Changing a nanobody against Variovorax glutathione peroxidase

The target was glutathione peroxidase from Variovorax.

Target sequence: MTDATERPPLPDRLSTDARSPFHLPTAFEHEIGIRFNGKERLDVEEYCISEGWIKVPAGKTVDRKGHPLLLKLKGAVEVYYR

Starting nanobody, numbered sequentially along the chain: QVQLQESGGGLVQAGGSLRLSCAASGRTDYVKNVGWFRQAPGKEREFVAAIRTLYGNTKYVDSVKGRFTISRDNSKNTVYLEMNSLKPEDTAVYYCGAAYPTIPFEFREEVIVYWGQGTQVTVSS

Modelled complex:
């Protein structure tokens, strides 16, 4: 049993893809901030702190199913609840 | 690749209500953060409300809290803005915007990948 006041710890890796084993729906009930190499990013769809990367859309280009092409960017990742 | 069509605008007296709709068509599977901005004549476009359609959580600008309600019907790929207790200062063109399902929920113009053409809301005193 989880309520909105019990925020889960932000994990080492998190994805907005509901099919991903790294999807944690209860985290998205809260405001999440991400800094990459010290700068705020608003376009992050997946991150991994220990491996040091984020995944972001490559512009508006999509595949045949409507999924954006994602770029993996290597660097320092900080995550926090706002 | 995604088209957003707003509807439901019009002329209403102060204190009245309107319901705006934003129907999405095309390749909509990956545009999951949807919301509304508005622009009054001579002013910058401002954020009004947004919803994460995957999770149902919402955000509102303070001036509309308690008066406006954003909601979704995922079976119709449609997001609604129910506007109650309308005031003359709510007069604006209302634009629907859509964004990718990103981890931060910051619904700023810079993250919007698709825009509708806008629908006029006019609130007379």

Every structure and outcome here was computed, and none rests on a binding measurement.

With arginine in place of Asn33 and serine in place of Thr102, the nanobody was predicted to bind about as well as its parent, the starting design. Arg33 in CDR1 only grazed the target's Leu42. Ser102 in CDR3 added a hydrogen bond to the target's Val44 backbone but packed less, and neighbouring binder residues lost hydrogen bonds, so gains and losses may have cancelled. The parent was kept, as after every design that did not improve on it.

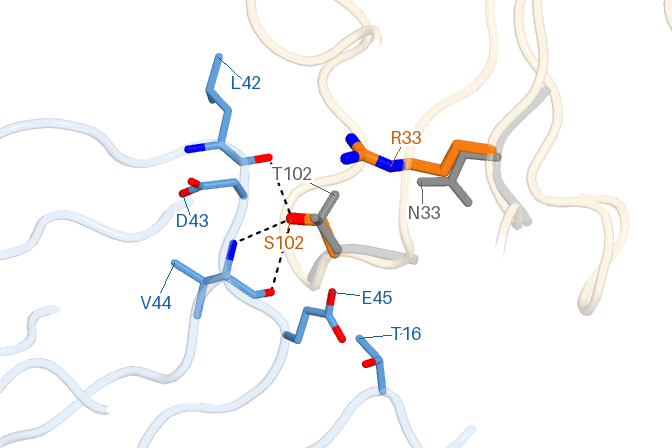
Serine replacing Thr102 and arginine replacing Asn33 near target Leu42, Asp43 and Val44, with old side chains gray, new ones orange and target residues blue. Each close-up shows one of several predicted models, with close polar atoms joined by dashes; only those that persist from model to model count as bonds in the text.

Isoleucine in place of Thr102, with histidine in place of Arg108, made predicted binding far weaker. Lacking a hydroxyl, Ile102 could not keep threonine's hydrogen bond to the target's Leu42 backbone, and it touched only target Asp43. His108, also in CDR3, gave up arginine's packing against Leu42. Either loss could have mattered.

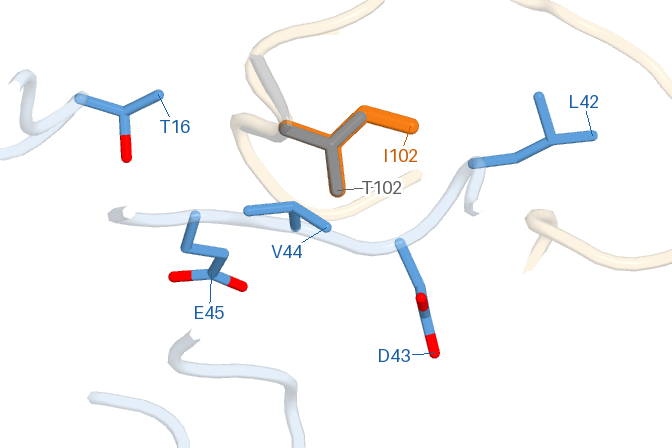
Isoleucine replacing Thr102 near target Leu42, Asp43 and Val44.

Valine in place of Asn57 and methionine in place of Tyr100 gave a looser predicted binder than the parent. Valine could not make the CDR2 asparagine's hydrogen bond to the target's Phe28 backbone. In CDR3, tyrosine had lain against target Pro57 and Pro68 and bonded to the Gly59 backbone, whereas methionine kept only Pro68.

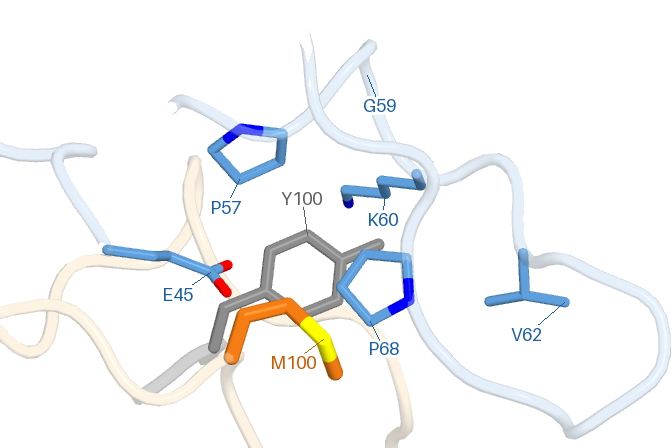
Methionine replacing Tyr100 near target Pro57, Gly59 and Pro68.

The predicted effect of tryptophan in place of Tyr100 and alanine in place of Pro104 was roughly neutral. The larger ring kept tyrosine's contacts and also reached target Lys60 and Val62. Ala104 in CDR3, however, lost proline's snug fit against target Ile34 and Leu42, perhaps offsetting that gain.

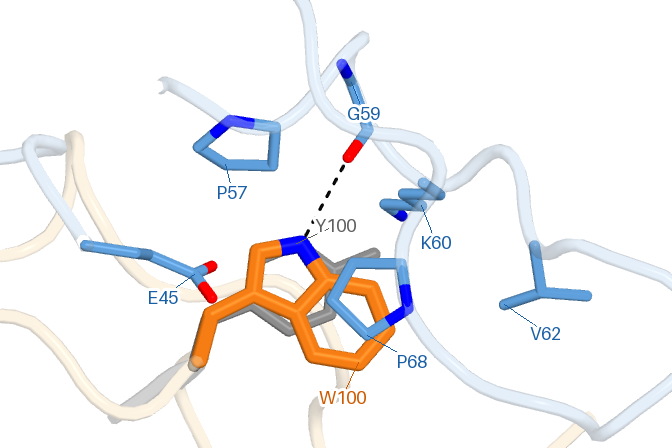
Tryptophan replacing Tyr100 near target Pro57, Lys60, Val62 and Pro68.

Following the introduction of serine in place of Tyr100 and tyrosine in place of Pro101, the target was expected to be bound less well. Ser100 found a hydrogen bond to target Glu45 but left both prolines. Tyr101 added packing against target Thr16 and Phe28, apparently too little to make up for the missing ring and other lost CDR3 contacts.

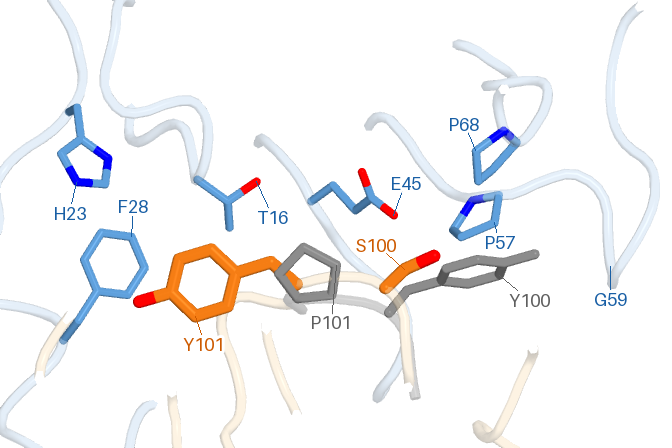
Serine replacing Tyr100 and tyrosine replacing Pro101 near target Thr16, Phe28, Glu45, Pro57 and Pro68.

Tryptophan in place of Tyr100, with valine in place of Glu106, left predicted binding about the same. Tryptophan again covered the target's prolines and reached Lys60. Val106 in CDR3 stayed against target Leu42, giving up a salt bridge to Arg82 but also escaping the like charge of Glu31, plausibly an even trade.

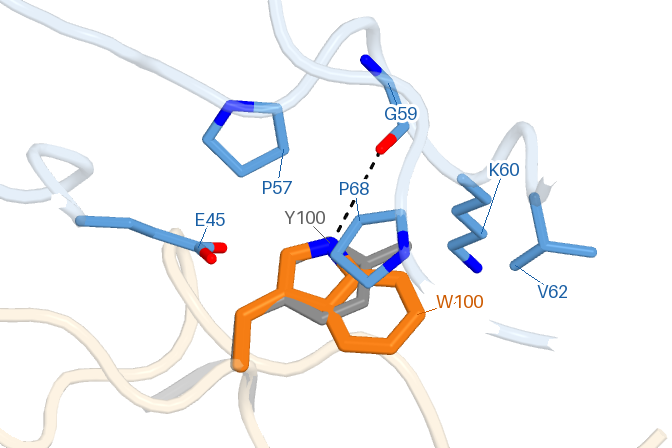
Tryptophan replacing Tyr100 near target Pro57, Lys60 and Pro68.

Tyrosine in place of Leu54 and serine in place of Thr102 produced a tighter predicted binder, which became the parent. In CDR2, leucine had only brushed target Thr16, while tyrosine settled against Ala18. Ser102 retained just its contact with target Asp43, so the tyrosine seemed the likelier source of the gain, although it was not tested alone.

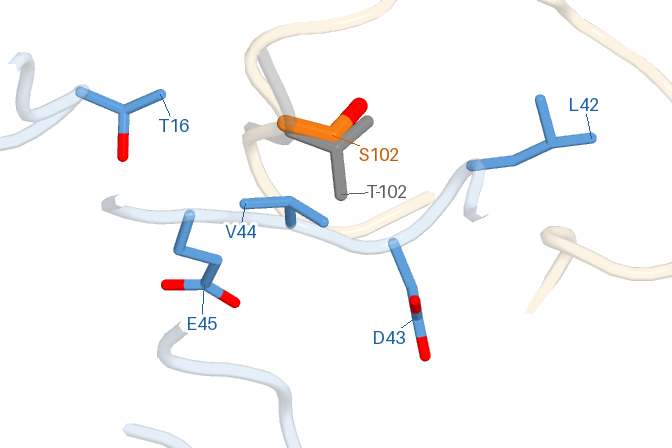
Serine replacing Thr102 near target Leu42, Asp43 and Val44.

The effect of leucine in place of Tyr30 and glycine in place of Arg52 was a large reduction in predicted binding. Leu30 in CDR1 kept target His67 but exchanged Pro68 for Gly66. Arg52 had scarcely met target Phe28, yet glycine may have loosened CDR2, where the binder's Tyr55 stopped packing against target His23.

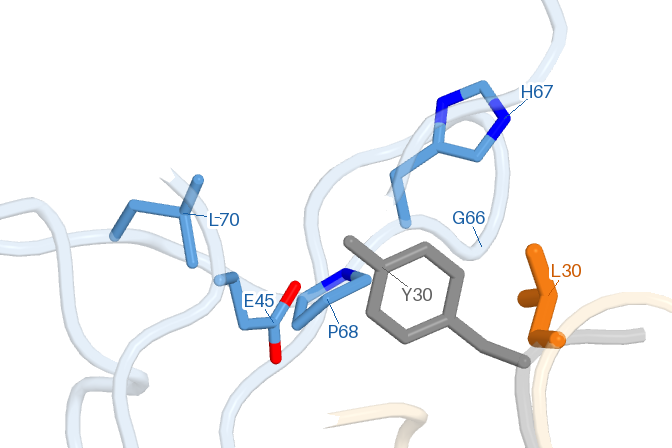
Leucine replacing Tyr30 near target Gly66, His67 and Pro68.

With lysine in place of Arg52 and phenylalanine in place of Tyr54, the design was predicted to bind less well than the parent. Lysine skimmed target Phe28 as arginine had. Phe54 lost the contact with target Ala18, hinting that tyrosine's hydroxyl helped to seat the ring.

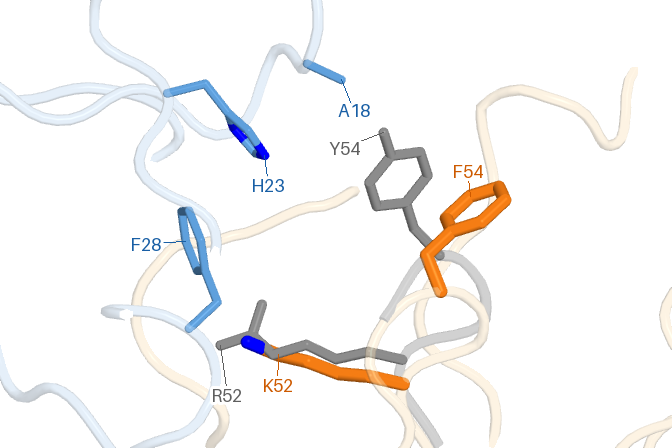
Phenylalanine replacing Tyr54 and lysine replacing Arg52 near target Ala18, His23 and Phe28.

Serine in place of Tyr54, with valine in place of Glu106, made predicted binding weaker. Ser54 made no lasting contact, probably being too short to reach target Ala18, while Val106 stayed against target Leu42. Since that valine had been tolerated in an earlier pairing, suspicion fell on the loss of tyrosine.

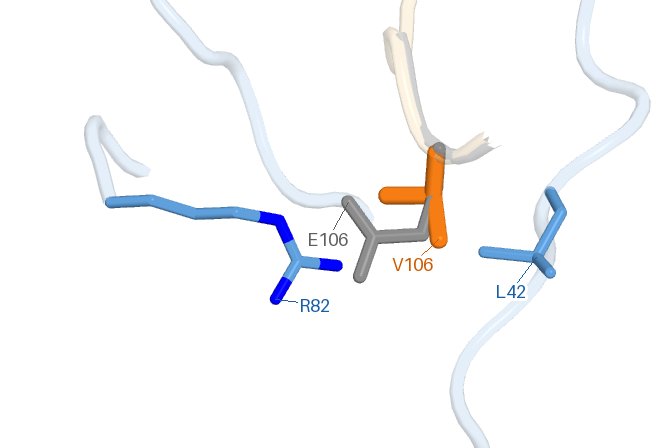
Valine replacing Glu106 near target Leu42 and Arg82.

Phenylalanine in place of Tyr100 and serine in place of Pro104 gave a tighter predicted binder, and both were carried forward. The parent's tyrosine had already lost its hydrogen bond to target Gly59, so its hydroxyl was probably dispensable. Phenylalanine kept both target prolines and added Lys60 and Val62. Ser104 traded proline's packing for a hydrogen bond to the target's Ile32 backbone.

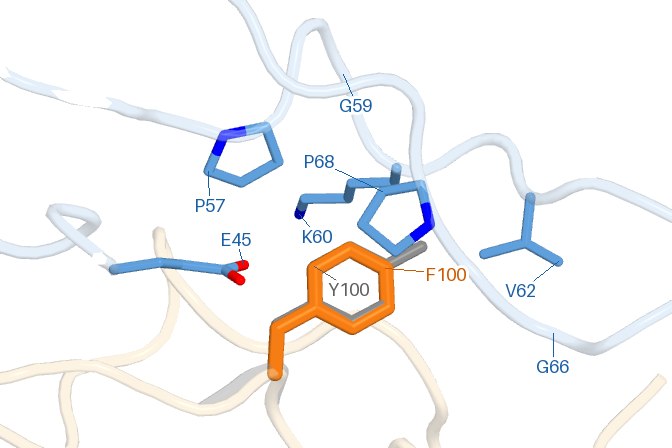
Phenylalanine replacing Tyr100 near target Pro57, Lys60, Val62 and Pro68.

The predicted effect of arginine in place of Asn33 and leucine in place of Phe107 was an improvement, making this design the parent. Asparagine had made no lasting contact, but the long arginine now hydrogen-bonded to the target's Leu42 backbone. The binder's Ser102 also bonded to the backbone of target Leu42 and Val44. Neither residue at CDR3 position 107 engaged the target, so any contribution there was presumably indirect.

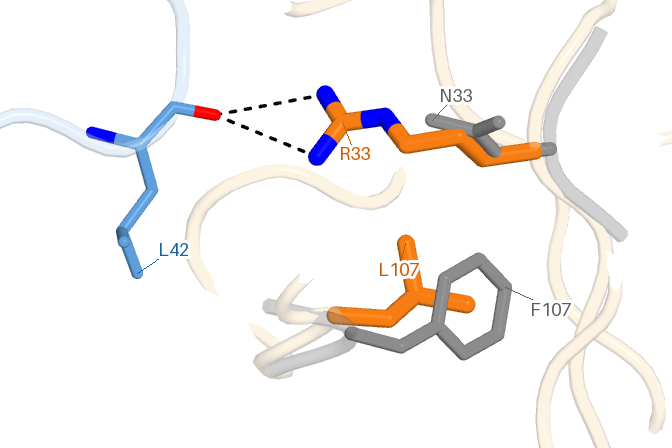
Arginine replacing Asn33 and leucine replacing Phe107, with target Leu42.

Following a change to phenylalanine in place of Arg33 and asparagine in place of Arg108, the target was expected to be bound far less well. Phe33 could not donate the hydrogen bond to target Leu42. Asn108, shorter and uncharged, lost a salt bridge to target Glu40 and most of the contact with Leu42. Long, positive side chains appeared to suit this loop of the target.

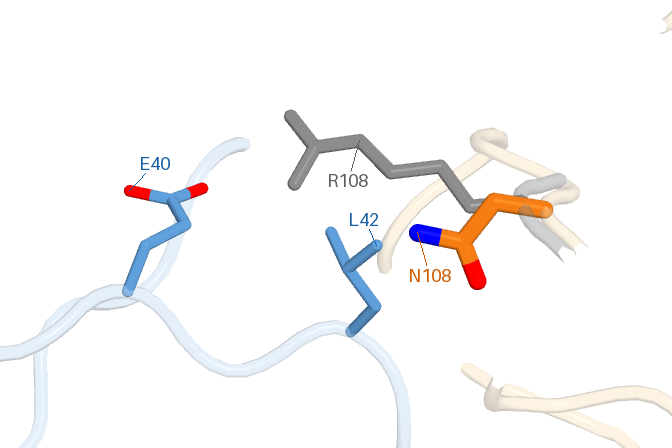
Asparagine replacing Arg108 near target Glu40 and Leu42.

Serine in place of Arg27, with threonine in place of Ser102, made predicted binding much weaker. In CDR1, Ser27 lost arginine's hydrogen bond to the target's Arg64 backbone and its packing against Lys65. Thr102 touched target Asp43 and Val44 without serine's hydrogen bonds, and the binder's Arg33 let go of target Leu42. Threonine had bonded to Leu42 in the starting design, so its fit probably depended on its neighbours.

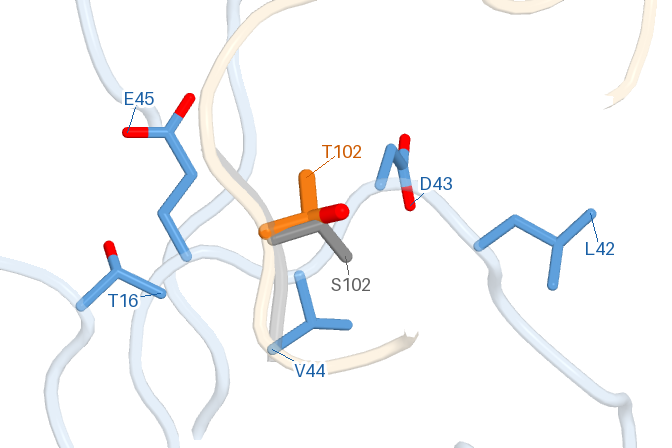
Threonine replacing Ser102 near target Leu42, Asp43 and Val44.

Lysine in place of Tyr30 and proline in place of Ser104 yielded about as tight a predicted binder as the parent. Lys30 lost tyrosine's hydrogen bond and packing with target Glu45 but kept His67 and, unlike the earlier leucine, Pro68. Pro104 exchanged the hydrogen bond to target Ile32 for renewed packing against Ile34.

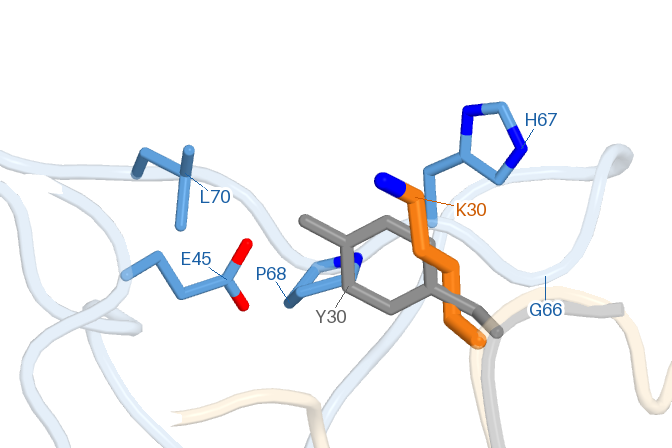
Lysine replacing Tyr30 near target Glu45, His67 and Pro68.

The effect of valine in place of Arg33 and arginine in place of Phe100 was a large drop in predicted binding. Val33 made no contact with target Leu42. Arg100 kept the target's prolines and formed a salt bridge with Glu45, but left Lys60 and Val62, and several CDR1 contacts disappeared. The new charge pair apparently could not offset these losses.

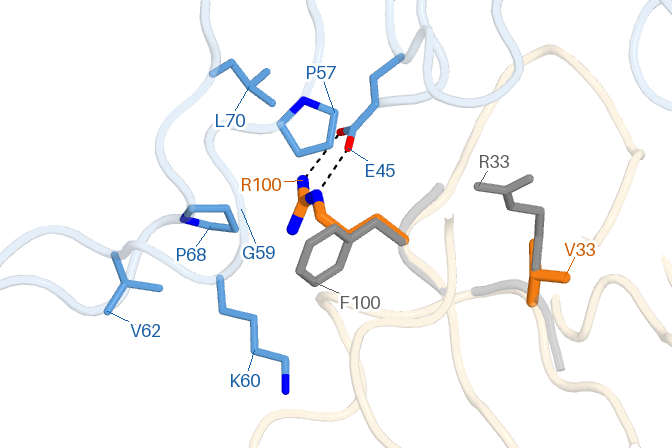
Arginine replacing Phe100 and valine replacing Arg33 near target Glu45, Pro57, Lys60, Val62 and Pro68.

With valine in place of Ile103 and phenylalanine in place of Ile112, both in CDR3, the design was predicted to bind less well. Isoleucine had filled a largely hydrophobic pocket lined by target Leu14, Phe28, Ile32, Ile34, Val44 and Tyr47. The shorter valine lost Ile32 and the nearby Ser15, Thr16 and Glu45, probably underfilling it. Phe112 preserved the backbone hydrogen bond to target Lys60.

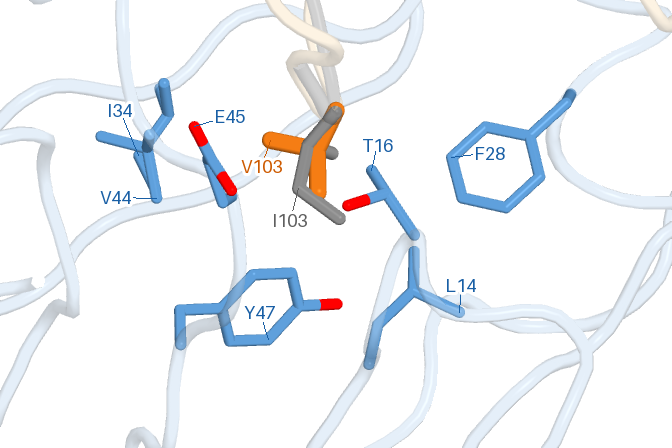
Valine replacing Ile103 among target Leu14, Phe28, Ile34, Val44 and Tyr47.

The best design overall carried Arg33, Tyr54, Phe100, Ser102, Ser104 and Leu107, and was predicted, with a confidently modelled interface, to bind far better than the starting nanobody.

Final sequence: QVQLQESGGGLVQAGGSLRLSCAASGRTDYVKRVGWFRQAPGKEREFVAAIRTYYGNTKYVDSVKGRFTISRDNSKNTVYLEMNSLKPEDTAVYYCGAAFPSISFELREEVIVYWGQGTQVTVSS

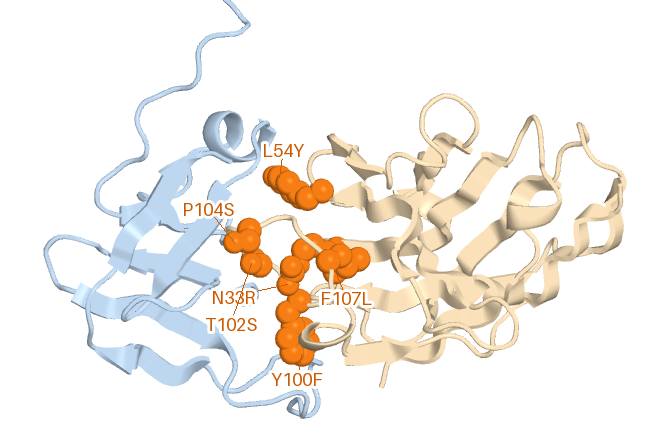
The final complex, with the target pale blue, the binder pale orange and the side chains that differ from the start as orange spheres.

The predictions favored an interface centred on CDR3, with isoleucine at 103 filling the target's hydrophobic pocket and an aromatic ring at 100, phenylalanine in the best design, over target Pro57 and Pro68. Around target Leu42, they favored hydrogen-bond donors: arginine at 33, serine at 102, and arginine at 108 pairing with target Glu40. At the edges they favored Tyr54 against target Ala18, Arg27 and Asn57 bonding to the target's backbone, and tyrosine or lysine at 30. Position 104 accepted serine or proline.

Changes were always paired, so single preferences remained inferences. The predictions argued against non-aromatic residues at 100, hydrophobic ones at 33 or 102, glycine at 52, and shortening the side chains at 27, 54, 103 or 108.